The target is the endoribonuclease toxin of the bacterial ChpA-ChpR toxin-antitoxin system.

Target sequence: MVGGKTQAPGQGQLLKLDLDPTLGHEHKGFRPVLVVSAALFNRHTGFCWVVPVTTPQKGLPNEIRLPEGLPVYGTLLLSQLRSIDWRARPFTVAGTVPAVFLEDINARLASVLELE

Starting minibinder: SEEIEKLRASFKQKTKEAEKKHDEEIEKVDDAEKHLKAIRNYLKEFRKLTKDFAKEFDRLEEEES

The two are predicted to dock like this:
Amino acid sequence: MVGGKTQAPGQGQLLKLDLDPTLGHEHKGFRPVLVVSAALFNRHTGFCWVVPVTTPQKGLPNEIRLPEGLPVYGTLLLSQLRSIDWRARPFTVAGTVPAVFLEDINARLASVLELE
Amino acid sequence: SEEIEKLRASFKQKTKEAEKKHDEEIEKVDDAEKHLKAIRNYLKEFRKLTKDFAKEFDRLEEEES
């Protein structure tokens, strides 16, 4: 871990971390992800929910393009939502998505889960 | 606390099993409607596991108080 103590990730942050082979072979390696779980949840549990970003589009129904102007480019794969033990996994913070975009992502996740 | 760390380990195991099952299922699906259904089922399971974890975590923290 570079830079000393690790802080809990915040909702809407873009992280770079290794999604290693246990999570999928097609996009192995160090990759950007979007944190979608709330900071309080992340701090209390030691886990966070992340959605990976990819540059190739595969035509999957839950692909959402990141807005322009971010330090990360690509498409979110909602179908690849993962739980990450952020205490045990090295990561760096690459940026934060705009609040309006985060609201759209949360609405889409709620729609898929059929939440009101 | 050791009980909370055991809870975290259990959660990690359960979510990894759900992720593996989902990855295998997604590879077998051959049309868009079945693909969406598989995604919905996965997210529902993932949400349930997370809610169960949060409920037990809160209970254990209250015992600490």
């Amino acid at each position: 871990m570079v830079g000393g103590k690790t802080q809990a990730p915040g909702q809407g942050q873009l992280l770079k971390l290794d999604l290693d082979p246990t999570l999928g072979h097609e996009h192995k390696g160090f990759r950007p992800v979007l944190v979608v779980s709330a900071a309080l949840f992340n701090r209390h549990t030691g886990f966070c929910w992340v959605v990976p970003v990819t540059t190739p589009q595969k035509g999957l129904p839950n692909e959402i393009r990141l807005p322009e102007g971010l330090p990360v480019y690509g498409t979110l794969l909602l179908s690849q939502l993962r739980s990450i033990d952020w205490r045990a996994r090295p990561f760096t913070v690459a940026g934060t998505v705009p609040a309006v975009f985060l609201e759209d992502i949360n609405a889409r996740l709620a729609s898929v889960l059929e939440l009101e | 606390s050791e009980e909370i760390e055991k809870l975290r380990a259990s959660f990690k195991q359960k979510t990894k099993e759900a992720e593996k099952k989902h990855d295998e299922e997604i590879e077998k699906v051959d049309d868009a409607e079945k693909h969406l259904k598989a995604i919905r089922n996965y997210l529902k399971e993932f949400r349930k596991l997370t809610k169960d974890f949060a409920k037990e975590f809160d209970r254990l923290e209250e015992e600490e108080s």

Every structure and binding effect described here is predicted by computation rather than measured.

Problem: The first trial makes the replacements E19Q/F53G in the starting binder, which serves as the template until a variant beats it. Binder Glu19 forms a salt bridge with target Arg82 and hydrogen-bonds to the Ser83 backbone, while binder Phe53 rests on target Thr45. Might the change weaken predicted binding?

Solution: Yes, a weaker binder is predicted, with no reliable placement on the target. Losing either the charge or the ring could be responsible.

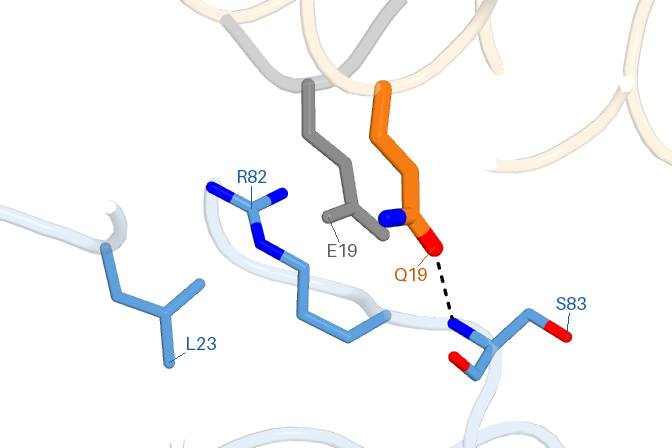
E19Q near target Arg82 and Ser83, with the old side chain gray, the new one orange and target residues blue. Each close-up shows one of several predicted models, with close polar atoms joined by dashes; the text follows the consensus of the predictions, so the two can differ.

Problem: In the binder's second helix, His35 lies against target Leu60. How does H35Y compare with the template in predicted affinity?

Solution: It matches the template closely and is not kept. Tyrosine touches target Pro61 and hydrogen-bonds to Ser79 but leaves Leu60, apparently an even trade.

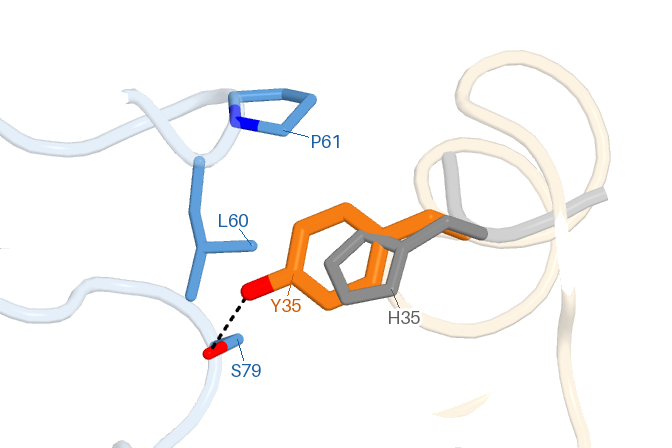
H35Y with target Leu60, Pro61 and Ser79.

Problem: Binder Arg8 hydrogen-bonds to the backbone of target His44 and Thr45, binder Ile39 touches target Ser79, and binder Arg40 touches target Val112. Is predicted binding increased, decreased or unchanged by R8K/I39V/R40W?

Solution: Decreased, and no dependable pose emerges. Lysine may not reproduce arginine's hydrogen bonds, but the three effects cannot be separated.

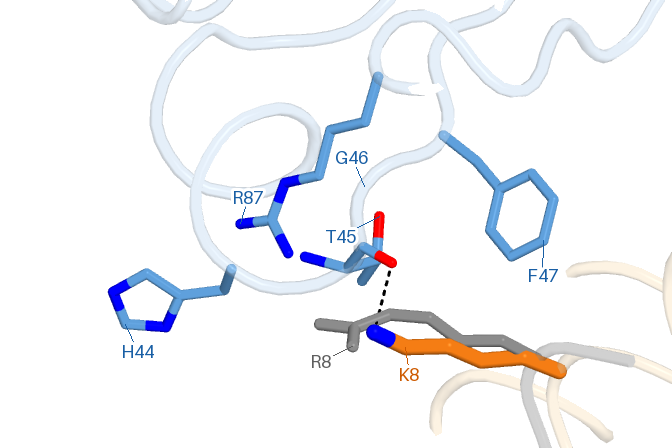
R8K with target His44, Thr45, Phe47 and Arg87.

Problem: Binder Leu43 sits against the target's hydrophobic Leu81, Val112 and Leu113. Would L43F be expected to bind more weakly?

Solution: Not weaker, just equivalent, so the template stays. The ring also reaches target Leu78 and Leu109, though binder His35 loses target Leu60, which may offset the gain.

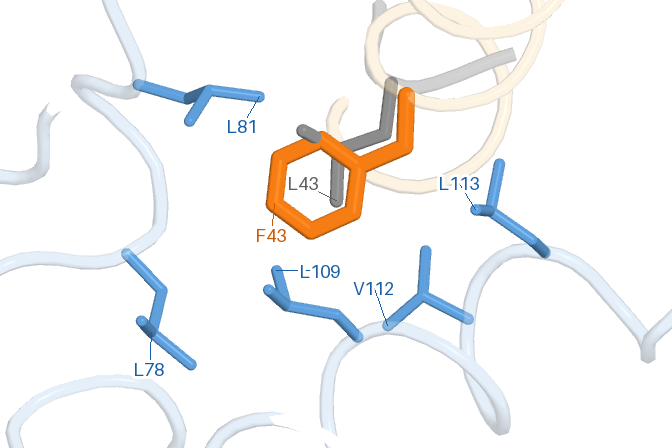
L43F with target Leu78, Leu81, Leu109, Val112 and Leu113.

Problem: Binder Lys12, Thr15 and Phe53 touch target Phe47, Ser83 and Thr45, respectively. How does the computed affinity of K12E/T15D/F53W compare with the template's?

Solution: It falls far short, without a trustworthy pose. The two new acids may be unwelcome near target Asp85, and the larger ring may contribute.

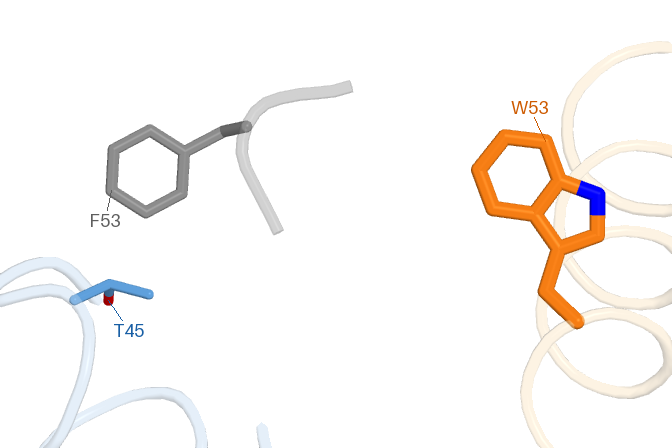
F53W near target Thr45, with the variant laid onto the earlier design's pose.

Problem: Binder His35 touches target Leu60, binder Ile39 touches target Ser79, and binder Thr50 contacts target Phe41 and hydrogen-bonds to Trp49. How would you classify the predicted effect of H35Y/I39T/T50N on binding?

Solution: Increased, and this becomes the template. Tyr35 spans target Leu60, Pro61 and Ser79, hydrogen-bonding to the serine. Thr39 stays on that serine, Asn50 keeps the bond to target Trp49, and binder Arg8 gains a salt bridge with target Asp85. Since H35Y alone was neutral, the gain probably needs at least one of its small polar companions.

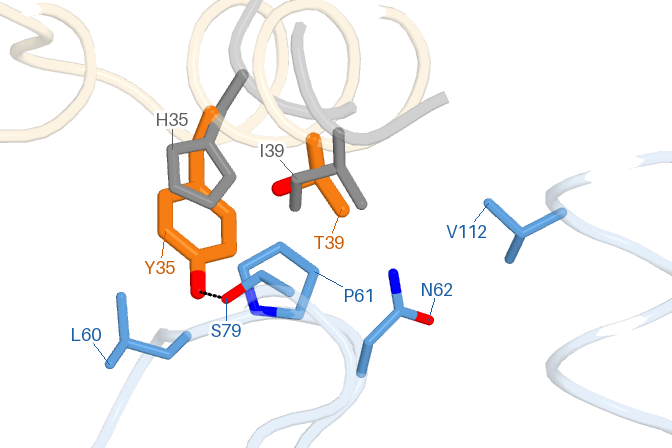
H35Y/I39T with target Leu60, Pro61, Asn62 and Ser79.

Problem: Binder Leu36 leans on Pro61 in a target loop. Does L36Y make a weaker binder in the prediction?

Solution: Yes, a weaker one. Tyrosine touches the same proline and gains no partner, so the contacts leave the loss unexplained.

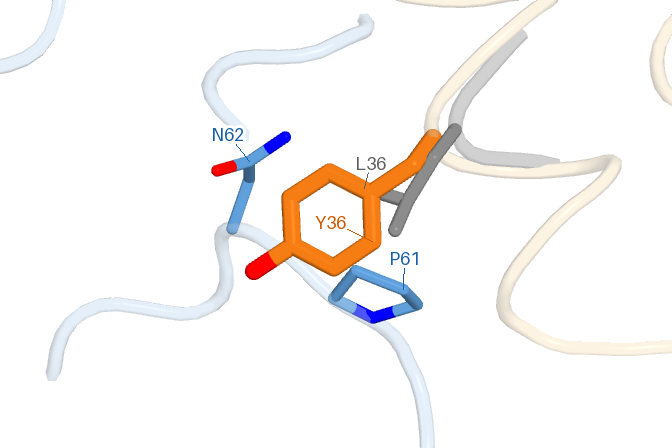
L36Y with target Pro61 and Asn62.

Problem: Binder Arg47 lies against target Leu113 and hydrogen-bonds to its backbone. How does R47F compare in predicted affinity?

Solution: It outperforms the template and takes its place. The hydrogen bond goes, but the ring meets target Trp49, Leu81 and Leu113. Covering this oily patch is probably worth more than arginine's polar contact.

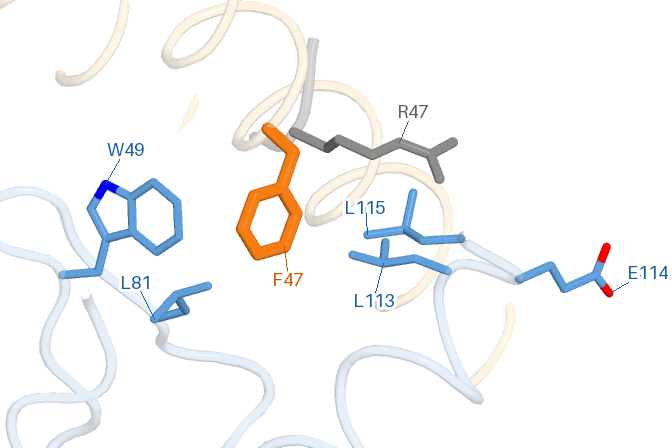
R47F with target Trp49, Leu81 and Leu113.

Problem: Binder Phe53 now rests on target Thr45 and Phe47. Is computed binding increased, decreased or unchanged by F53W alone?

Solution: Decreased. Tryptophan keeps the same partners, so contacts do not explain it; perhaps the larger ring fits less comfortably.

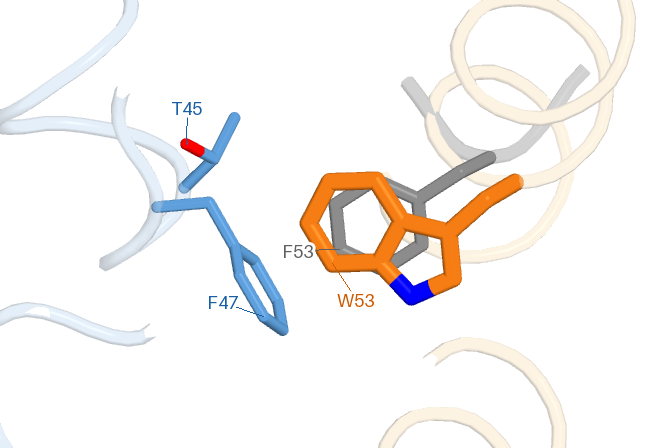
F53W with target Thr45 and Phe47.

Problem: Binder Arg8 bonds to target Asp85 and the Thr45 backbone, binder Asn50 bonds to target Trp49, and binder Ala54 grazes target Phe41. Might R8P/N50Q/A54Y weaken predicted binding?

Solution: Yes, greatly, and the binder shifts on the target. Gln50 and Tyr54 find new backbone hydrogen bonds, but the original bonds at positions 8 and 50 vanish. Proline may also disturb the first helix.

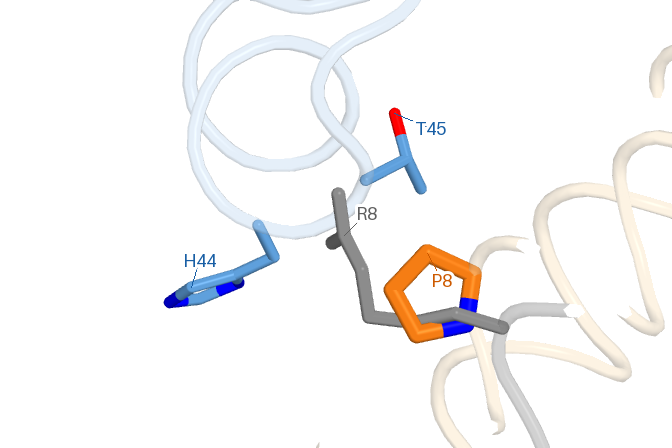
R8P near target His44 and Thr45, with the old binder laid onto the new pose.

Problem: Binder Phe53 covers target Thr45 and Phe47, and binder Glu61 just brushes target His44. Where does F53L/E61D stand against the template in modelled affinity?

Solution: It is a close match and is not adopted. Leu53 keeps both partners and Asp61 hydrogen-bonds to the histidine. In this pairing, at least, position 53 need not be aromatic.

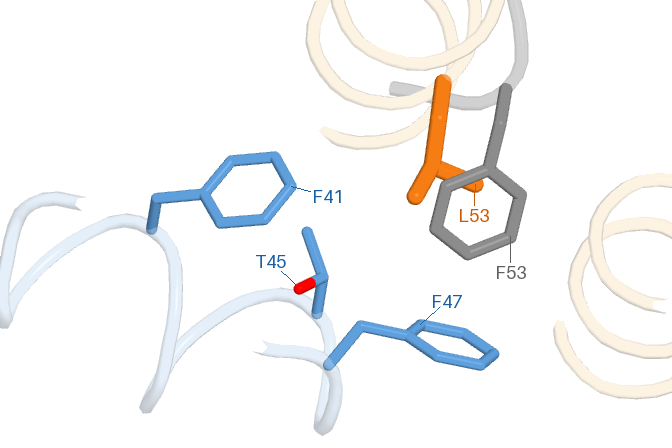
F53L with target Phe41, Thr45 and Phe47.

Problem: Binder Glu19 pairs with target Arg82, binder Tyr42 hydrogen-bonds to the target's Leu81 backbone, and binder Phe46 covers target Trp49, Leu81, Arg82 and Ser83. Classify the predicted effect of E19F/Y42R/F46S on binding.

Solution: Sharply decreased, with no credible pose. An acid and two rings disappear while a positive charge arrives near target Arg82, and any of these could matter.

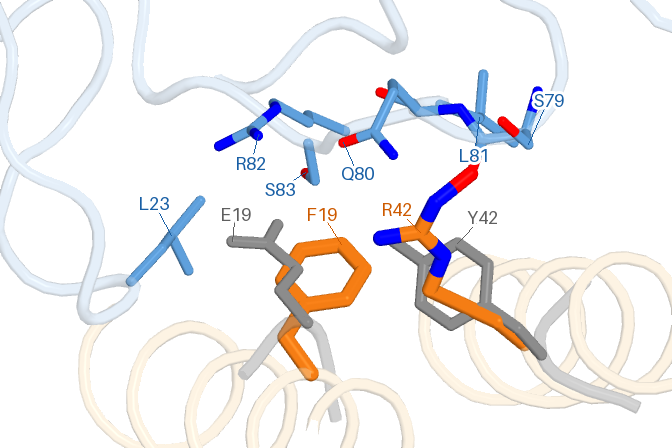
E19F/Y42R with target Gln80, Leu81, Arg82 and Ser83.

Problem: Binder Lys16 forms a salt bridge with target Asp20, binder Thr39 touches target Ser79, and binder Phe53 contacts target Thr45 and Phe47. Is K16D/T39Q/F53Y expected to be a weaker binder?

Solution: Yes, much weaker. Gln39 hydrogen-bonds to target Asn62 and Tyr53 to the target's Thr45 backbone, but the Asp20 bridge is gone, as is the one between binder Lys12 and target Asp85. The lost charge pairs may outweigh the new bonds.

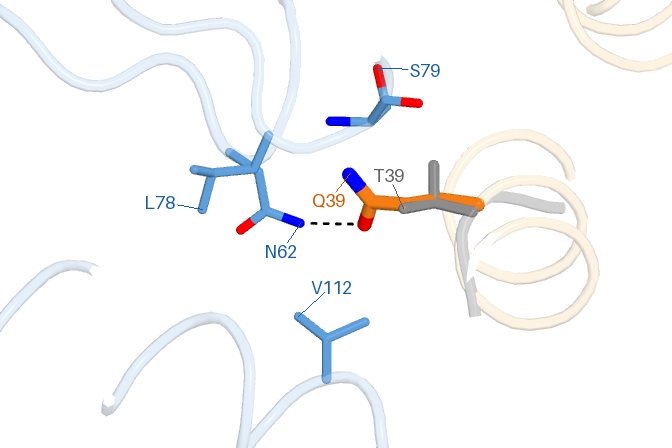
T39Q with target Asn62, Leu78 and Ser79.

Problem: Binder Glu19 pairs with target Arg82, binder His22 bonds to the target's Ser79 backbone, and binder Phe46 spans target Trp49 and Leu81 through Ser83. How does E19L/H22N/F46L compare in predicted affinity?

Solution: It falls well short of the template. Asn22 preserves the backbone bond, but Leu46 reaches only target Leu81, and target Arg82 loses its salt bridges to binder positions 19 and 23. Thinner packing and an unpaired charge are plausible causes.

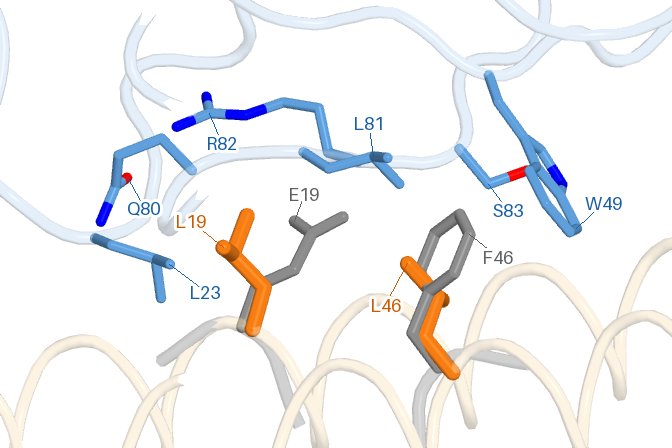
E19L/F46L with target Trp49, Leu81, Arg82 and Ser83.

Problem: Binder Arg8 pairs with target Asp85, binder Phe53 rests on target Thr45 and Phe47, and binder Phe57 on target His44 and Thr45. Does R8Y/F53V/F57Y increase computed binding, decrease it or leave it unchanged?

Solution: It decreases it greatly. Tyr8 bonds to the target's Thr45 backbone but cannot form the salt bridge, Val53 makes no lasting contact, and Tyr57 only skims target His44. These losses probably add up.

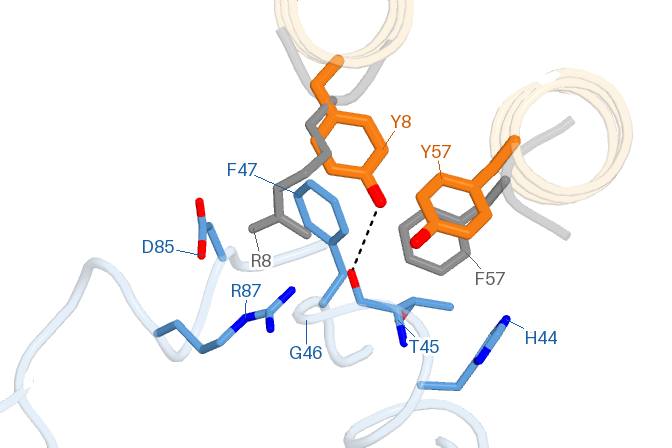
R8Y/F57Y with target His44, Thr45, Phe47 and Asp85.

Problem: Binder Leu43 contacts target Leu81, Val112 and Leu113, while binder Ala54 scarcely reaches target Phe41. Would L43F/A54W weaken predicted binding?

Solution: Not weaker; stronger, in fact, and it becomes the template. Phe43 adds target Leu78, Ser79 and Leu109, and Trp54 covers target Phe41, His44 and Thr45. Both rings seem to fill unused surface. L43F was neutral earlier, but on a different template, so neither replacement can take sole credit.

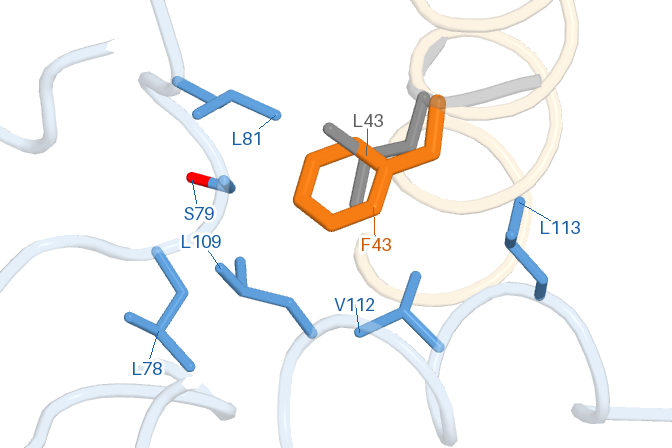
L43F with target Leu78, Ser79, Leu81, Leu109, Val112 and Leu113.

Problem: Binder Glu19 bonds to target Arg82 and the Ser83 backbone, and binder Phe46 lies across both, plus target Trp49 and Leu81. How does E19R/F46H compare with the template in expected affinity?

Solution: It falls far below, and its placement is uncertain. Arg19 would likely repel target Arg82, and histidine is a more polar cover for the hydrophobic patch.

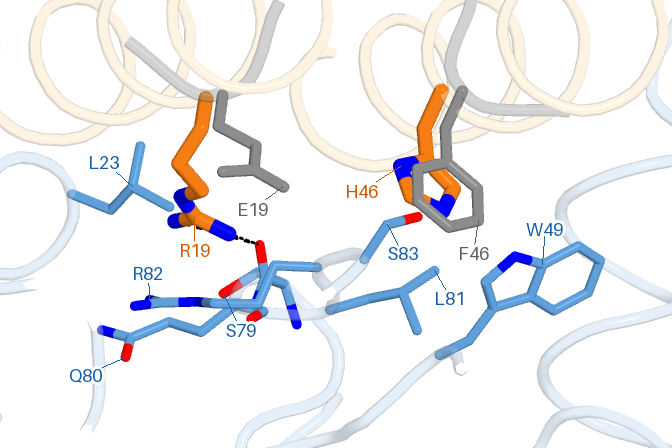
E19R/F46H with target Trp49, Leu81, Arg82 and Ser83.

Problem: Binder Glu19 and Phe46 both meet target Arg82 and Ser83, while binder Tyr35 lies along target Leu60, Pro61 and Ser79. Classify the predicted effect of E19L/Y35W/F46K on binding.

Solution: Greatly decreased, with no convincing pose. Lysine would put a charge on oily surface beside target Arg82, with the acid at position 19 gone. Tryptophan also lacks tyrosine's hydroxyl, so the blame cannot be apportioned.

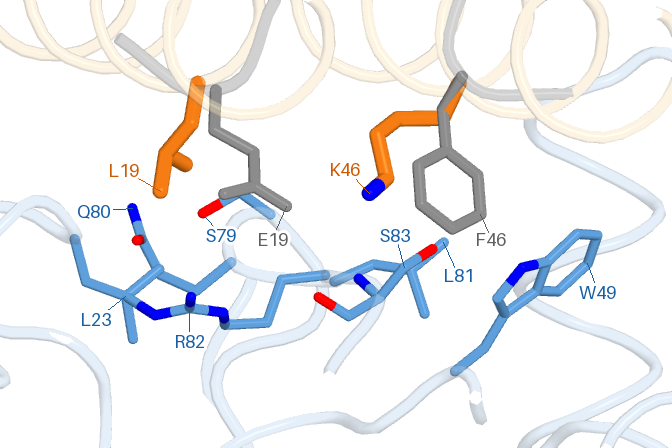
E19L/F46K with target Trp49, Leu81, Arg82 and Ser83.

Problem: Binder Ile26, Asp58 and Glu61 make no consistent contact with the target. Might I26L/D58L/E61I give a weaker predicted binder?

Solution: No, a stronger one, and it is kept. Leu26 merely grazes target Gln80, Leu58 and Ile61 have no lasting partners, and binder Phe53 gains target Phe41. These contacts hardly explain the gain, which may be indirect.

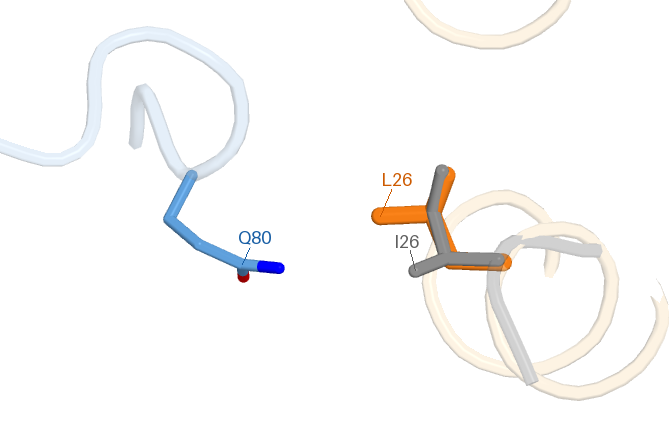
I26L beside target Gln80.

That variant is the best overall. It carries I26L/H35Y/I39T/L43F/R47F/T50N/A54W/D58L/E61I, has a confidently modelled interface, and is predicted to bind far better than the starting design.

Final sequence: SEEIEKLRASFKQKTKEAEKKHDEELEKVDDAEKYLKATRNYFKEFFKLNKDFWKEFLRLIEEES

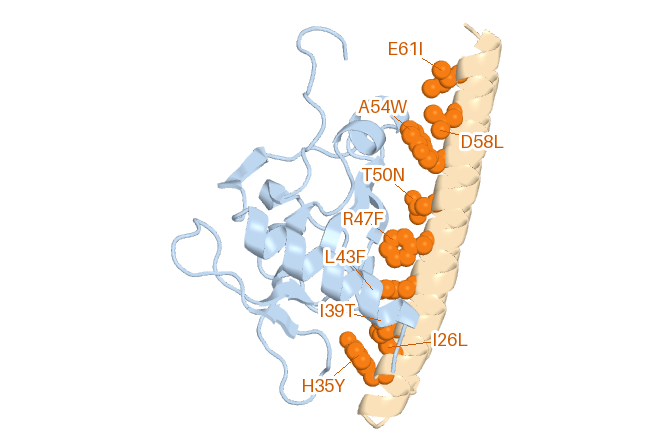
The final complex, with the target pale blue, the binder pale orange and side chains that differ from the start as orange spheres.

The predictions favor a hydrophobic core of binder phenylalanines at 43, 46 and 47, covering target Trp49, Leu81, Val112 and Leu113. The ring at 47 has the clearest support, having helped alone. Beside this core, binder Phe53, Trp54 and Phe57 cover target Phe41, His44 and Thr45, with leucine apparently tolerable at 53.

Around that packing, the predictions favor matched polar groups: binder Glu19 and Asp23 near target Arg82, binder Arg8 and Lys12 near target Asp85, and binder Lys16 for target Asp20. Binder Tyr35 and Thr39 hydrogen-bond to target Ser79, binder His22 and Tyr42 to the target backbone, and binder Asn50 to target Trp49.

They disfavor extra bulk that finds no new partner, as with Tyr36 or Trp53 in the binder. Every variant that replaces binder Arg8, Glu19 or Phe46 also fares worse, so these are best retained, although none was changed on its own.